The binder covers a largely hydrophobic surface of the thiamine biosynthesis protein ThiS from Pseudomonadota. Strands supply two leucines, a tryptophan and a histidine, while the surrounding loops and C-terminal tail add aromatic rings and small aliphatic side chains. The binder is a nanobody (VHH).

Target sequence: MRVIFKLYASLGQYLPAEAEDHQVALKVAEGTSPAQLLEQQGVPQAEVHLVLVNGVFIPPGQRNQPLTEGDELAVWPAVAGG

Starting nanobody sequence: DVQLVESGGGLVQPGGSLRLSCAASGRTFSLGQLGWFRQAPGKEREFIGAIVLEYDIAYYALSEKGRFTISRDNSKNTLYLQMNSLRPEDTAVYYCAASTRPSDAAEDYDYWGQGTLVTVSS

The two are predicted to dock like this:
């Protein structure tokens, strides 16, 4: 399945080289979750603060629920110093 | 302390629109998020959405799909809730709330306004 993967602020360092405008289209295994995708892309869990799927807030306890075709995963870090 | 004051509630017909405001004052510089909750008669308080102040990024409850928009005054601690295509089931007291971290759970919000009543009725 295909998902749009967006990383903002300091997390942009984890985007692959082909990414543009803070995002990249990724082909991932069916049933891949936000937590799995972040791990596969090397994003440290401790740096993950805000997670949205199609603009909907995904709390930490729900980040193992599968994504669906065409979903947009957007992730922001905690602010510096906090 | 932080004070939150909602305004803009009232009576509106089904299909109508309404914009609520929340003015934040006091020691607001340590807040991380401002958000909206609502409580319909006989129901528990329901998360609508919030905005992360550092990034100016709005996020919404899973149940909220596209009728409500959260925004903020560019230079001030005023939070807005734009509600479109209103339905009778949107009748509730709407609350502004503040927290230090993103959350959809009411118990994670430390500061609350008094609420503003929105009635959607034909």
């Amino acid at each position: 399945m295909r998902v749009i993967f967006k990383l903002y602020a300091s997390l942009g360092q984890y985007l692959p080289a082909e990414a543009e405008d803070h995002q990249v289209a990724l082909k991932v295994a069916e049933g891949t979750s936000p937590a799995q995708l972040l791990e596969q892309q090397g994003v440290p869990q401790a740096e993950v603060h805000l997670v949205l799927v199609n603009g909907v807030f995904i709390p930490p306890g729900q980040r193992n629920q599968p994504l669906t075709e065409g979903d947009e995963l957007a992730v922001w870090p905690a602010v510096a110093g906090g | 302390d932080v004070q939150l004051v909602e305004s803009g509630g009232g009576l509106v017909q089904p299909g109508g629109s309404l914009r609520l405001s929340c003015a934040a004052s006091g020691r607001t510089f340590s807040l991380g998020q401002l958000g909206w909750f609502r409580q319909a008669p006989g129901k528990e308080r329901e998360f609508i959405g919030a905005i992360v102040l550092e990034y100016d990024i709005a996020y919404y409850a899973l149940s909220e799909k596209g009728r409500f928009t959260i925004s903020r005054d560019n230079s001030k601690n005023t939070l807005y809730l734009q509600m479109n295509s209103l339905r009778p089931e949107d009748t509730a007291v709407y609350y502004c709330a503040a927290s230090t971290r993103p959350s959809d759970a009411a118990e994670d919000y430390d500061y609350w306004g008094q609420g503003t009543l929105v009635t959607v009725s034909s």

Residues are numbered sequentially along each chain, not by an antibody scheme. All structures and binding effects described here come from computation rather than measurement. Each candidate is made from the best design so far and compared with it, beginning with the starting nanobody.

In the binder's CDR2, Y55 rests against target A9, W76 and V79. What does Y55W do?

Prediction: Predicted affinity is about the same, and the mutation is not kept. The candidate's pose is uncertain, so where the larger ring sits is unknown.

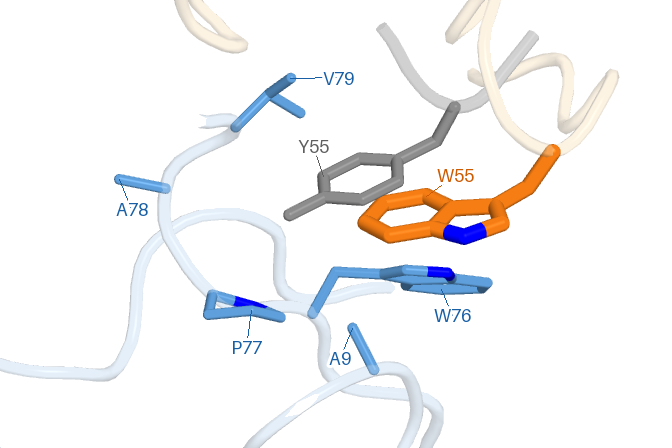
Y55W beside target A9, W76 and V79, with the old side chain gray, the new one orange and target residues blue. Only one of the repeated predictions is pictured each time, with dashes for its possible hydrogen bonds; some don't hold up in repeat predictions, and the text doesn't count them.

Binder Y59, also in CDR2, lies across target L50, L52 and F57. What happens when both tyrosines change in Y55V+Y59Q?

Prediction: The pair is predicted to diminish binding and is dropped. No reliable pose emerges. Losing two rings probably costs hydrophobic packing, though neither mutation can be blamed alone.

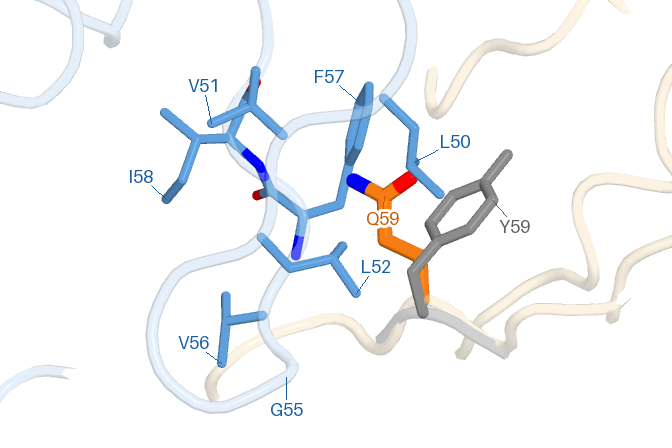
Y59Q laid onto the earlier pose, near target L50, L52 and F57.

Binder A58 in CDR2 grazes target L52, while P102 in CDR3 meets target H49, L50 and F57. How does A58T+P102W fare?

Prediction: This candidate is predicted to bind more weakly and is set aside. Its placement is uncertain; added bulk or the loss of proline's rigidity could be responsible.

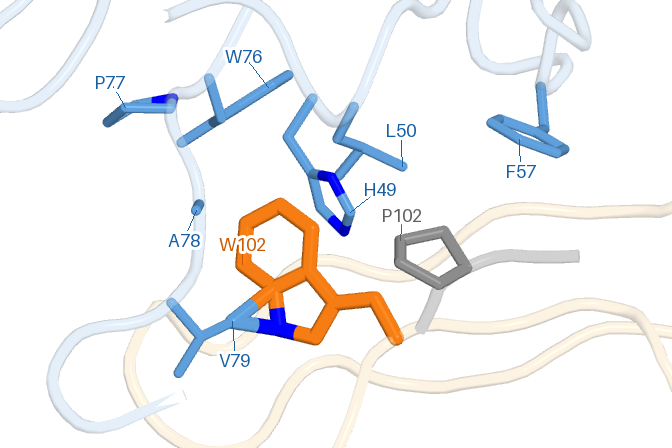
P102W near target H49, L50 and F57.

Y55F removes only the hydroxyl from the binder ring beside target A9, W76 and V79. Does that matter?

Prediction: Affinity is expected to stay level, so tyrosine remains. Phenylalanine keeps those neighbors and adds target P77, suggesting that the hydroxyl contributes little in this pose.

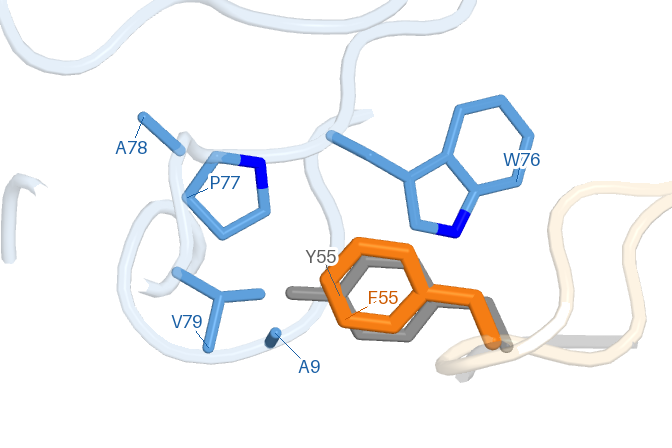
Y55F with target A9, W76, P77 and V79.

In CDR3, binder S103 only brushes target F57. What follows from S103I?

Prediction: The mutation is expected to reduce affinity and is not kept. Without a dependable pose, one can only suspect that a bulky, branched side chain fits this part of the loop poorly.

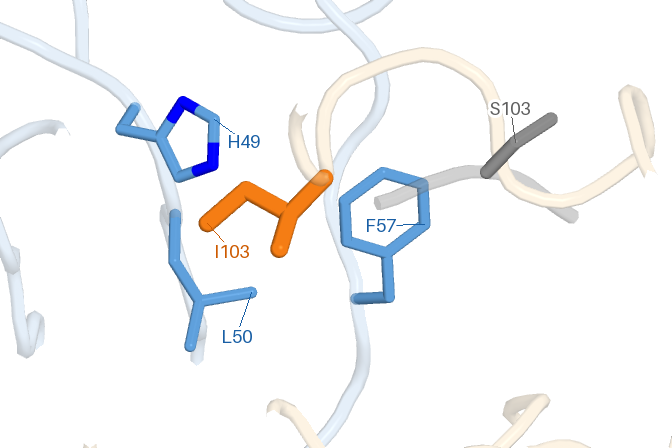
S103I laid onto the earlier pose, near target H49, L50 and F57.

What if P102Q puts a flexible amide where the binder's proline contacts target H49, L50 and F57?

Prediction: Predicted affinity is lower, and proline stays. The new contacts cannot be assigned reliably, but a polar side chain may be a poor match for this mostly nonpolar patch.

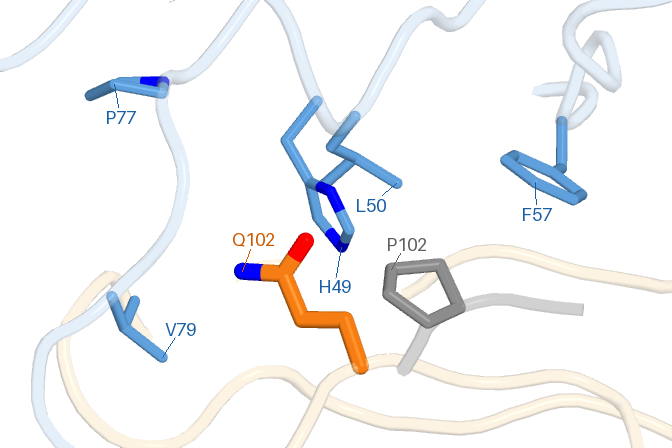
P102Q beside target H49, L50 and F57.

Binder R101 in CDR3 makes slight contact with target H49. What does reversing its charge with R101E do?

Prediction: Binding is predicted to be essentially unchanged, and arginine is retained. Glutamate also just grazes target H49, so charge here seems unimportant in this pose.

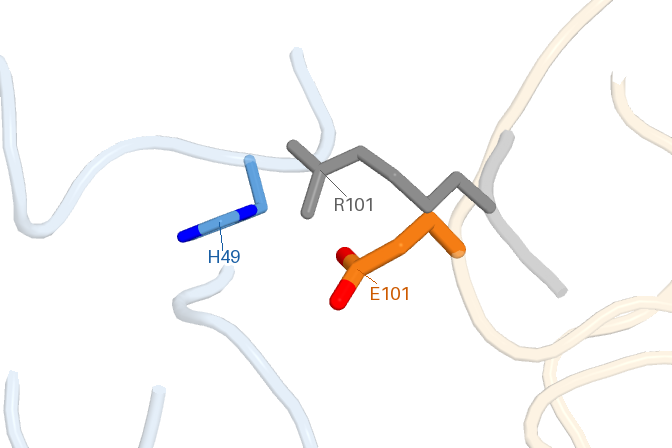
R101E next to target H49.

In CDR2, binder I57 leans on target W76, and binder Y59 covers target L50, L52 and F57. How does I57W+Y59I compare?

Prediction: Together the mutations are predicted to diminish binding, and both are discarded. The pose is unresolved. Crowding at position 57, lost ring packing at 59, or both might explain it.

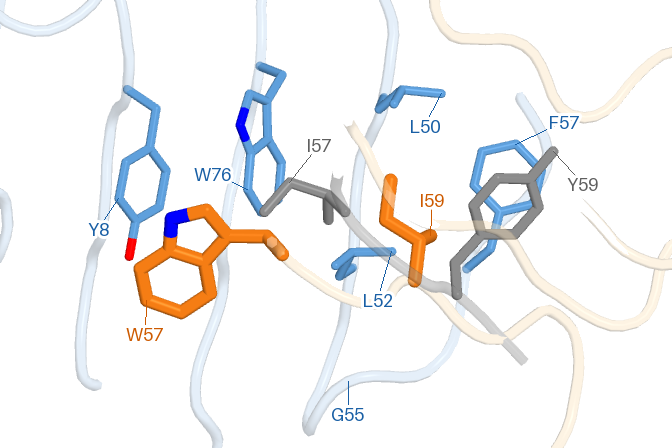
I57W+Y59I among target L50, L52, F57 and W76.

Y59N alone exchanges the binder ring over target L50, L52 and F57 for a short amide. What is the effect?

Prediction: The candidate is predicted to bind more weakly, so tyrosine stays. Although no trustworthy pose is available, asparagine is probably too small and polar to cover these hydrophobic residues.

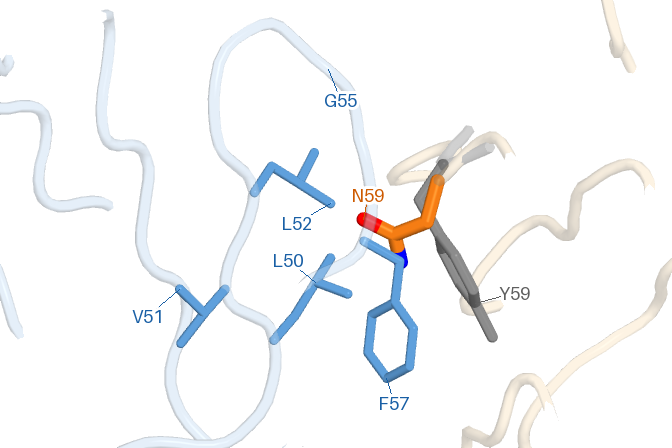
Y59N laid onto the earlier pose, near target L50, L52 and F57.

And I57W by itself, enlarging the binder side chain that meets target W76?

Prediction: This too is expected to reduce affinity and is dropped. The pose is again uncertain, but the result now belongs to one mutation, and the space beside target W76 may be too tight for another indole.

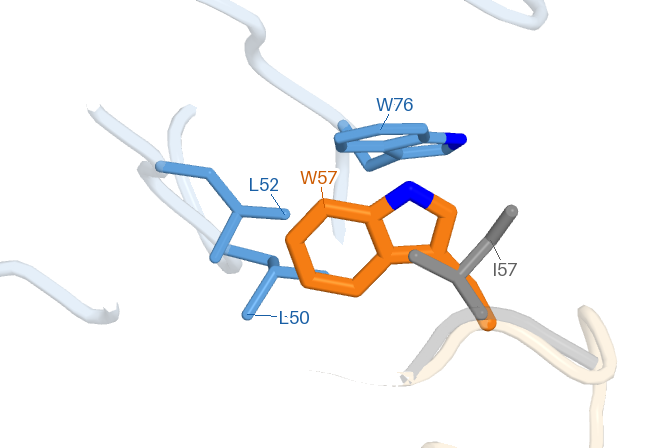
I57W laid onto the earlier pose, near target L50, L52 and W76.

R101Q neutralizes the binder arginine that skims target H49. Does predicted binding move?

Prediction: It holds about steady, and the mutation is not adopted. Glutamine reaches target H49, A78 and V79, apparently too lightly to matter.

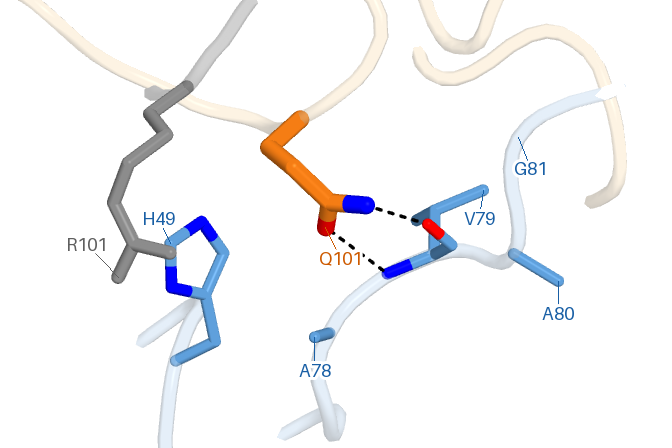
R101Q with target H49, A78 and V79.

What comes of S103A, which trims the hydroxyl from the binder serine at the edge of target F57?

Prediction: Predicted affinity is similar, leaving the starting nanobody as the best design so far. Alanine makes the same faint contact. Taken with S103I, this suggests that small size matters more here than the hydroxyl.

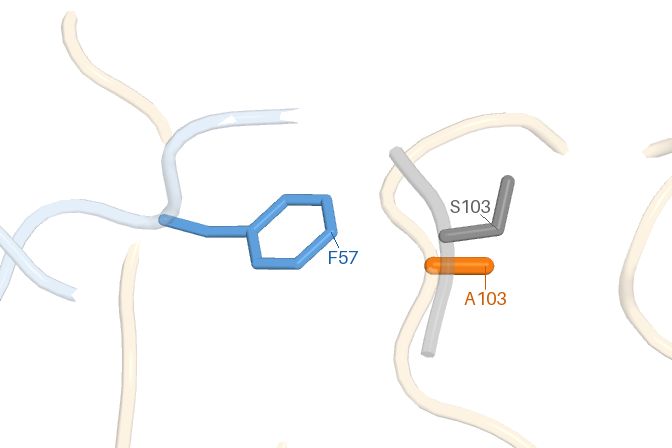
S103A beside target F57.

Binder D104 in CDR3 sits against target F57. What does D104Y do?

Prediction: It is predicted to boost binding and is carried forward. Tyrosine contacts target H49 as well as F57, and a neutral ring plausibly suits these rings better than a carboxylate does. The pose also shifts, which may contribute. Binder V52 gains target W76, while binder Y55 leaves that tryptophan for target Y8 and H22. Binder E54 loses target V79, and binder P102 loses target H49.

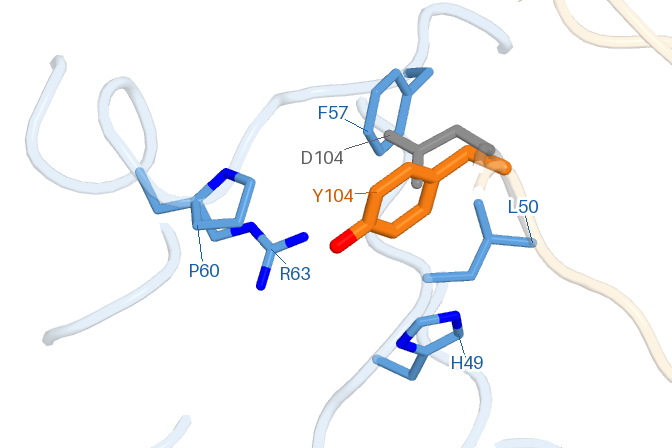
D104Y near target H49 and F57, with the old binder laid onto the new pose.

Binder Y55 now lies against target Y8 and H22, forming a hydrogen bond with the latter. How does Y55Q fare?

Prediction: No clear change in affinity is expected, and tyrosine is kept. Glutamine contacts target Y8 and W76 and hydrogen-bonds to W76. Elsewhere, binder Y104 gains target P60, while binder Y59 and Y60 lose their contacts with target G55. These exchanges may roughly cancel.

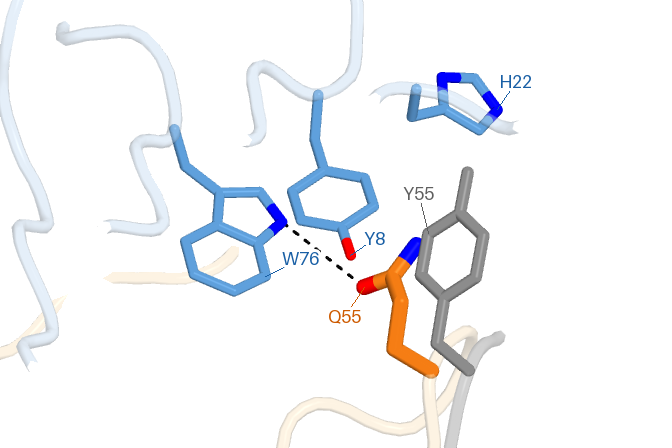
Y55Q with target Y8, H22 and W76.

In CDR3, binder D108 hydrogen-bonds to target H49. What happens with D108L?

Prediction: The candidate is predicted to bind about as tightly and is not taken forward. Leucine merely grazes target H49, so the lost hydrogen bond probably offers little net benefit.

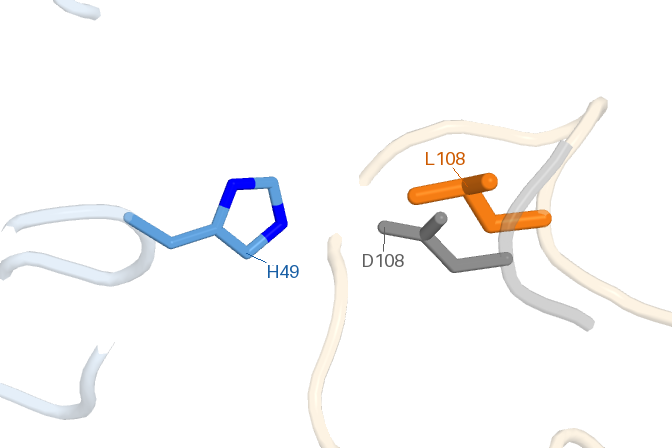
D108L next to target H49.

Binder R101 now rests on target V79 and hydrogen-bonds to the backbone of target P77 and V79, while binder P102 meets target W76. What does R101F+P102Y bring?

Prediction: Predicted affinity is higher, making this the best design so far. Binder Y102 nestles among target A9, W76, P77, V79 and A80, and its backbone hydrogen-bonds to target H49 and the backbone of A78. Binder F101 only skims target A78, V79 and A80. Binder Y55 gains a hydrogen bond to the target's A9 backbone, while binder S103 and Y104 lose their contacts with target H49. The new tyrosine's broad packing is a plausible cause, but the credit belongs to the pair.

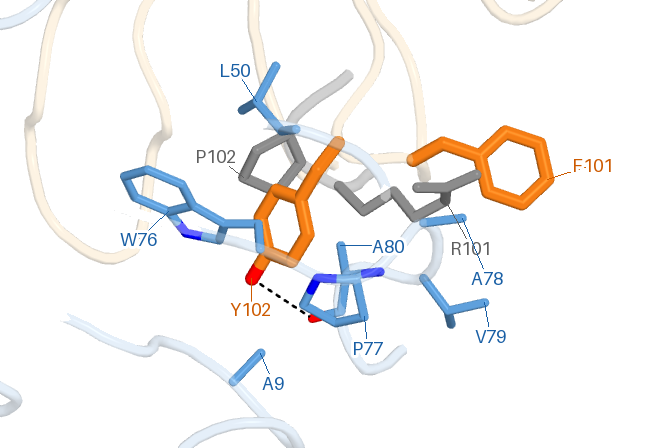
R101F+P102Y among target A9, W76, P77, A78, V79 and A80.

Over in CDR1, binder G32 makes a glancing contact with target A80. What is the effect of G32L?

Prediction: The mutation is expected to enhance affinity greatly and is kept. Leucine presses against target V79 and A80, probably burying nonpolar surface that glycine leaves exposed. Binder F101 also settles onto target V79, and binder Y102 onto target A78, although its backbone hydrogen bond to target H49 disappears.

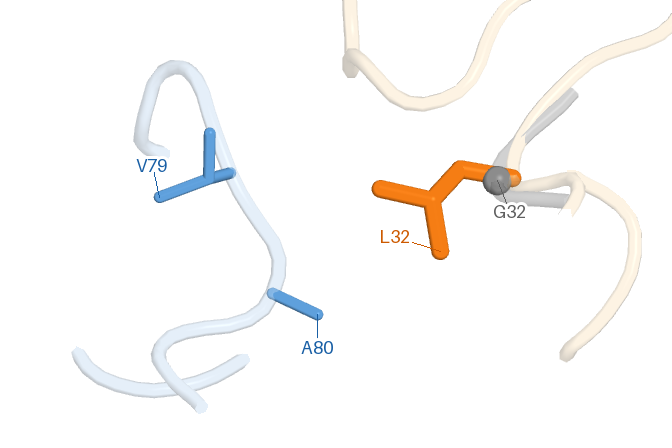
G32L beside target V79 and A80.

Binder Y102 now touches target A9, L50 and the stretch from W76 to A80, while binder D108 just reaches target H49. How does Y102M+D108N compare?

Prediction: This candidate is predicted to bind far more weakly and is discarded. Methionine retains only target W76, the backbone hydrogen bond with target A78 is gone, and asparagine finds no lasting partner. Binder Y55 also loses target W76 and its hydrogen bond to target A9. Removing the ring seems the likelier cause, given that D108L is tolerated, but neither mutation is tested alone.

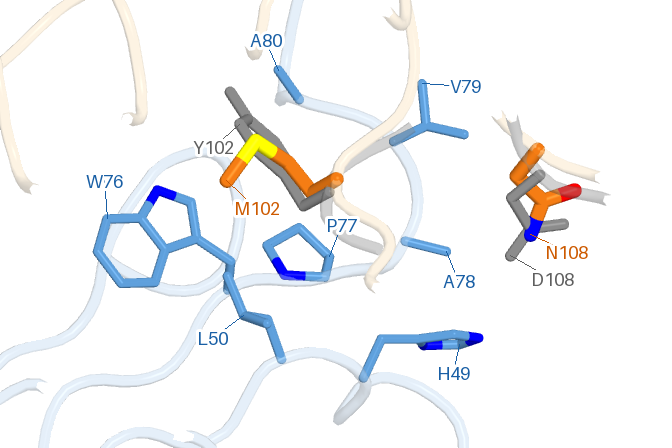
Y102M+D108N near target H49, L50, W76, A78 and V79.

Binder Y104 still lies against target F57. What does the smaller ring of Y104H do?

Prediction: It is predicted to boost binding and is adopted. Histidine contacts the same target residue, so the contacts do not explain the gain.

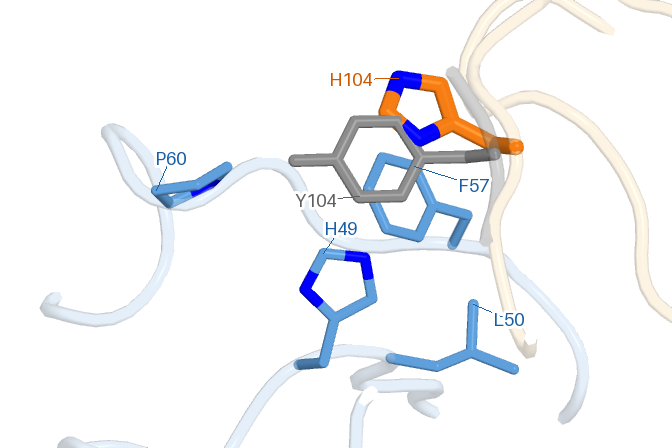
Y104H near target H49 and F57.

The best design overall carries G32L+R101F+P102Y+D104H. It is predicted to bind far more tightly than the starting nanobody, and its interface is modelled with confidence.

Final sequence: DVQLVESGGGLVQPGGSLRLSCAASGRTFSLLQLGWFRQAPGKEREFIGAIVLEYDIAYYALSEKGRFTISRDNSKNTLYLQMNSLRPEDTAVYYCAASTFYSHAAEDYDYWGQGTLVTVSS

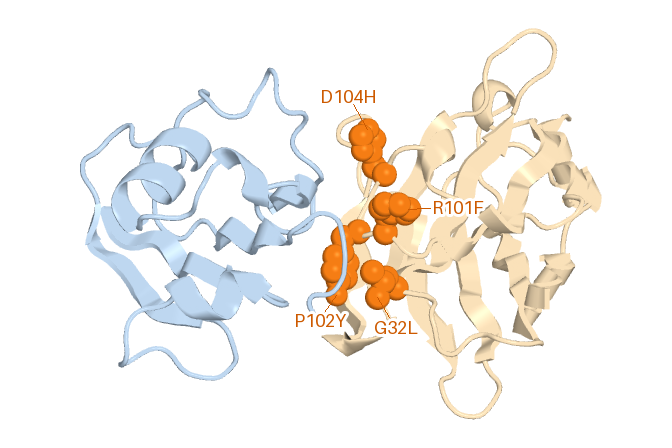
The whole final complex, with the target pale blue, the binder pale orange and side chains that differ from the start as orange spheres.

The predictions favor a binder that wraps the target's W76 to A80 stretch in hydrophobic side chains: leucine at binder position 32 against target V79 and A80, and the pairing of phenylalanine at 101 with tyrosine at 102, whose backbone hydrogen-bonds to target A78. At binder position 104, they favor a ring against target F57, with histidine ahead of tyrosine and tyrosine ahead of aspartate.

They also favor keeping binder Y59 over target L50, L52 and F57, and binder I57 against target Y8 and W76. In the final model, binder V52 adds packing against target W76, framework Y60 forms backbone hydrogen bonds with target G55 and F57, and framework L62 contacts target V56 and P59. Binder positions 55 and 108 appear more forgiving, at least in the designs where they change alone.

The binder changes to avoid, by these predictions, are a short polar residue at 59, tryptophan at 57, a bulky branched residue at 103, and glutamine or probably methionine at 102.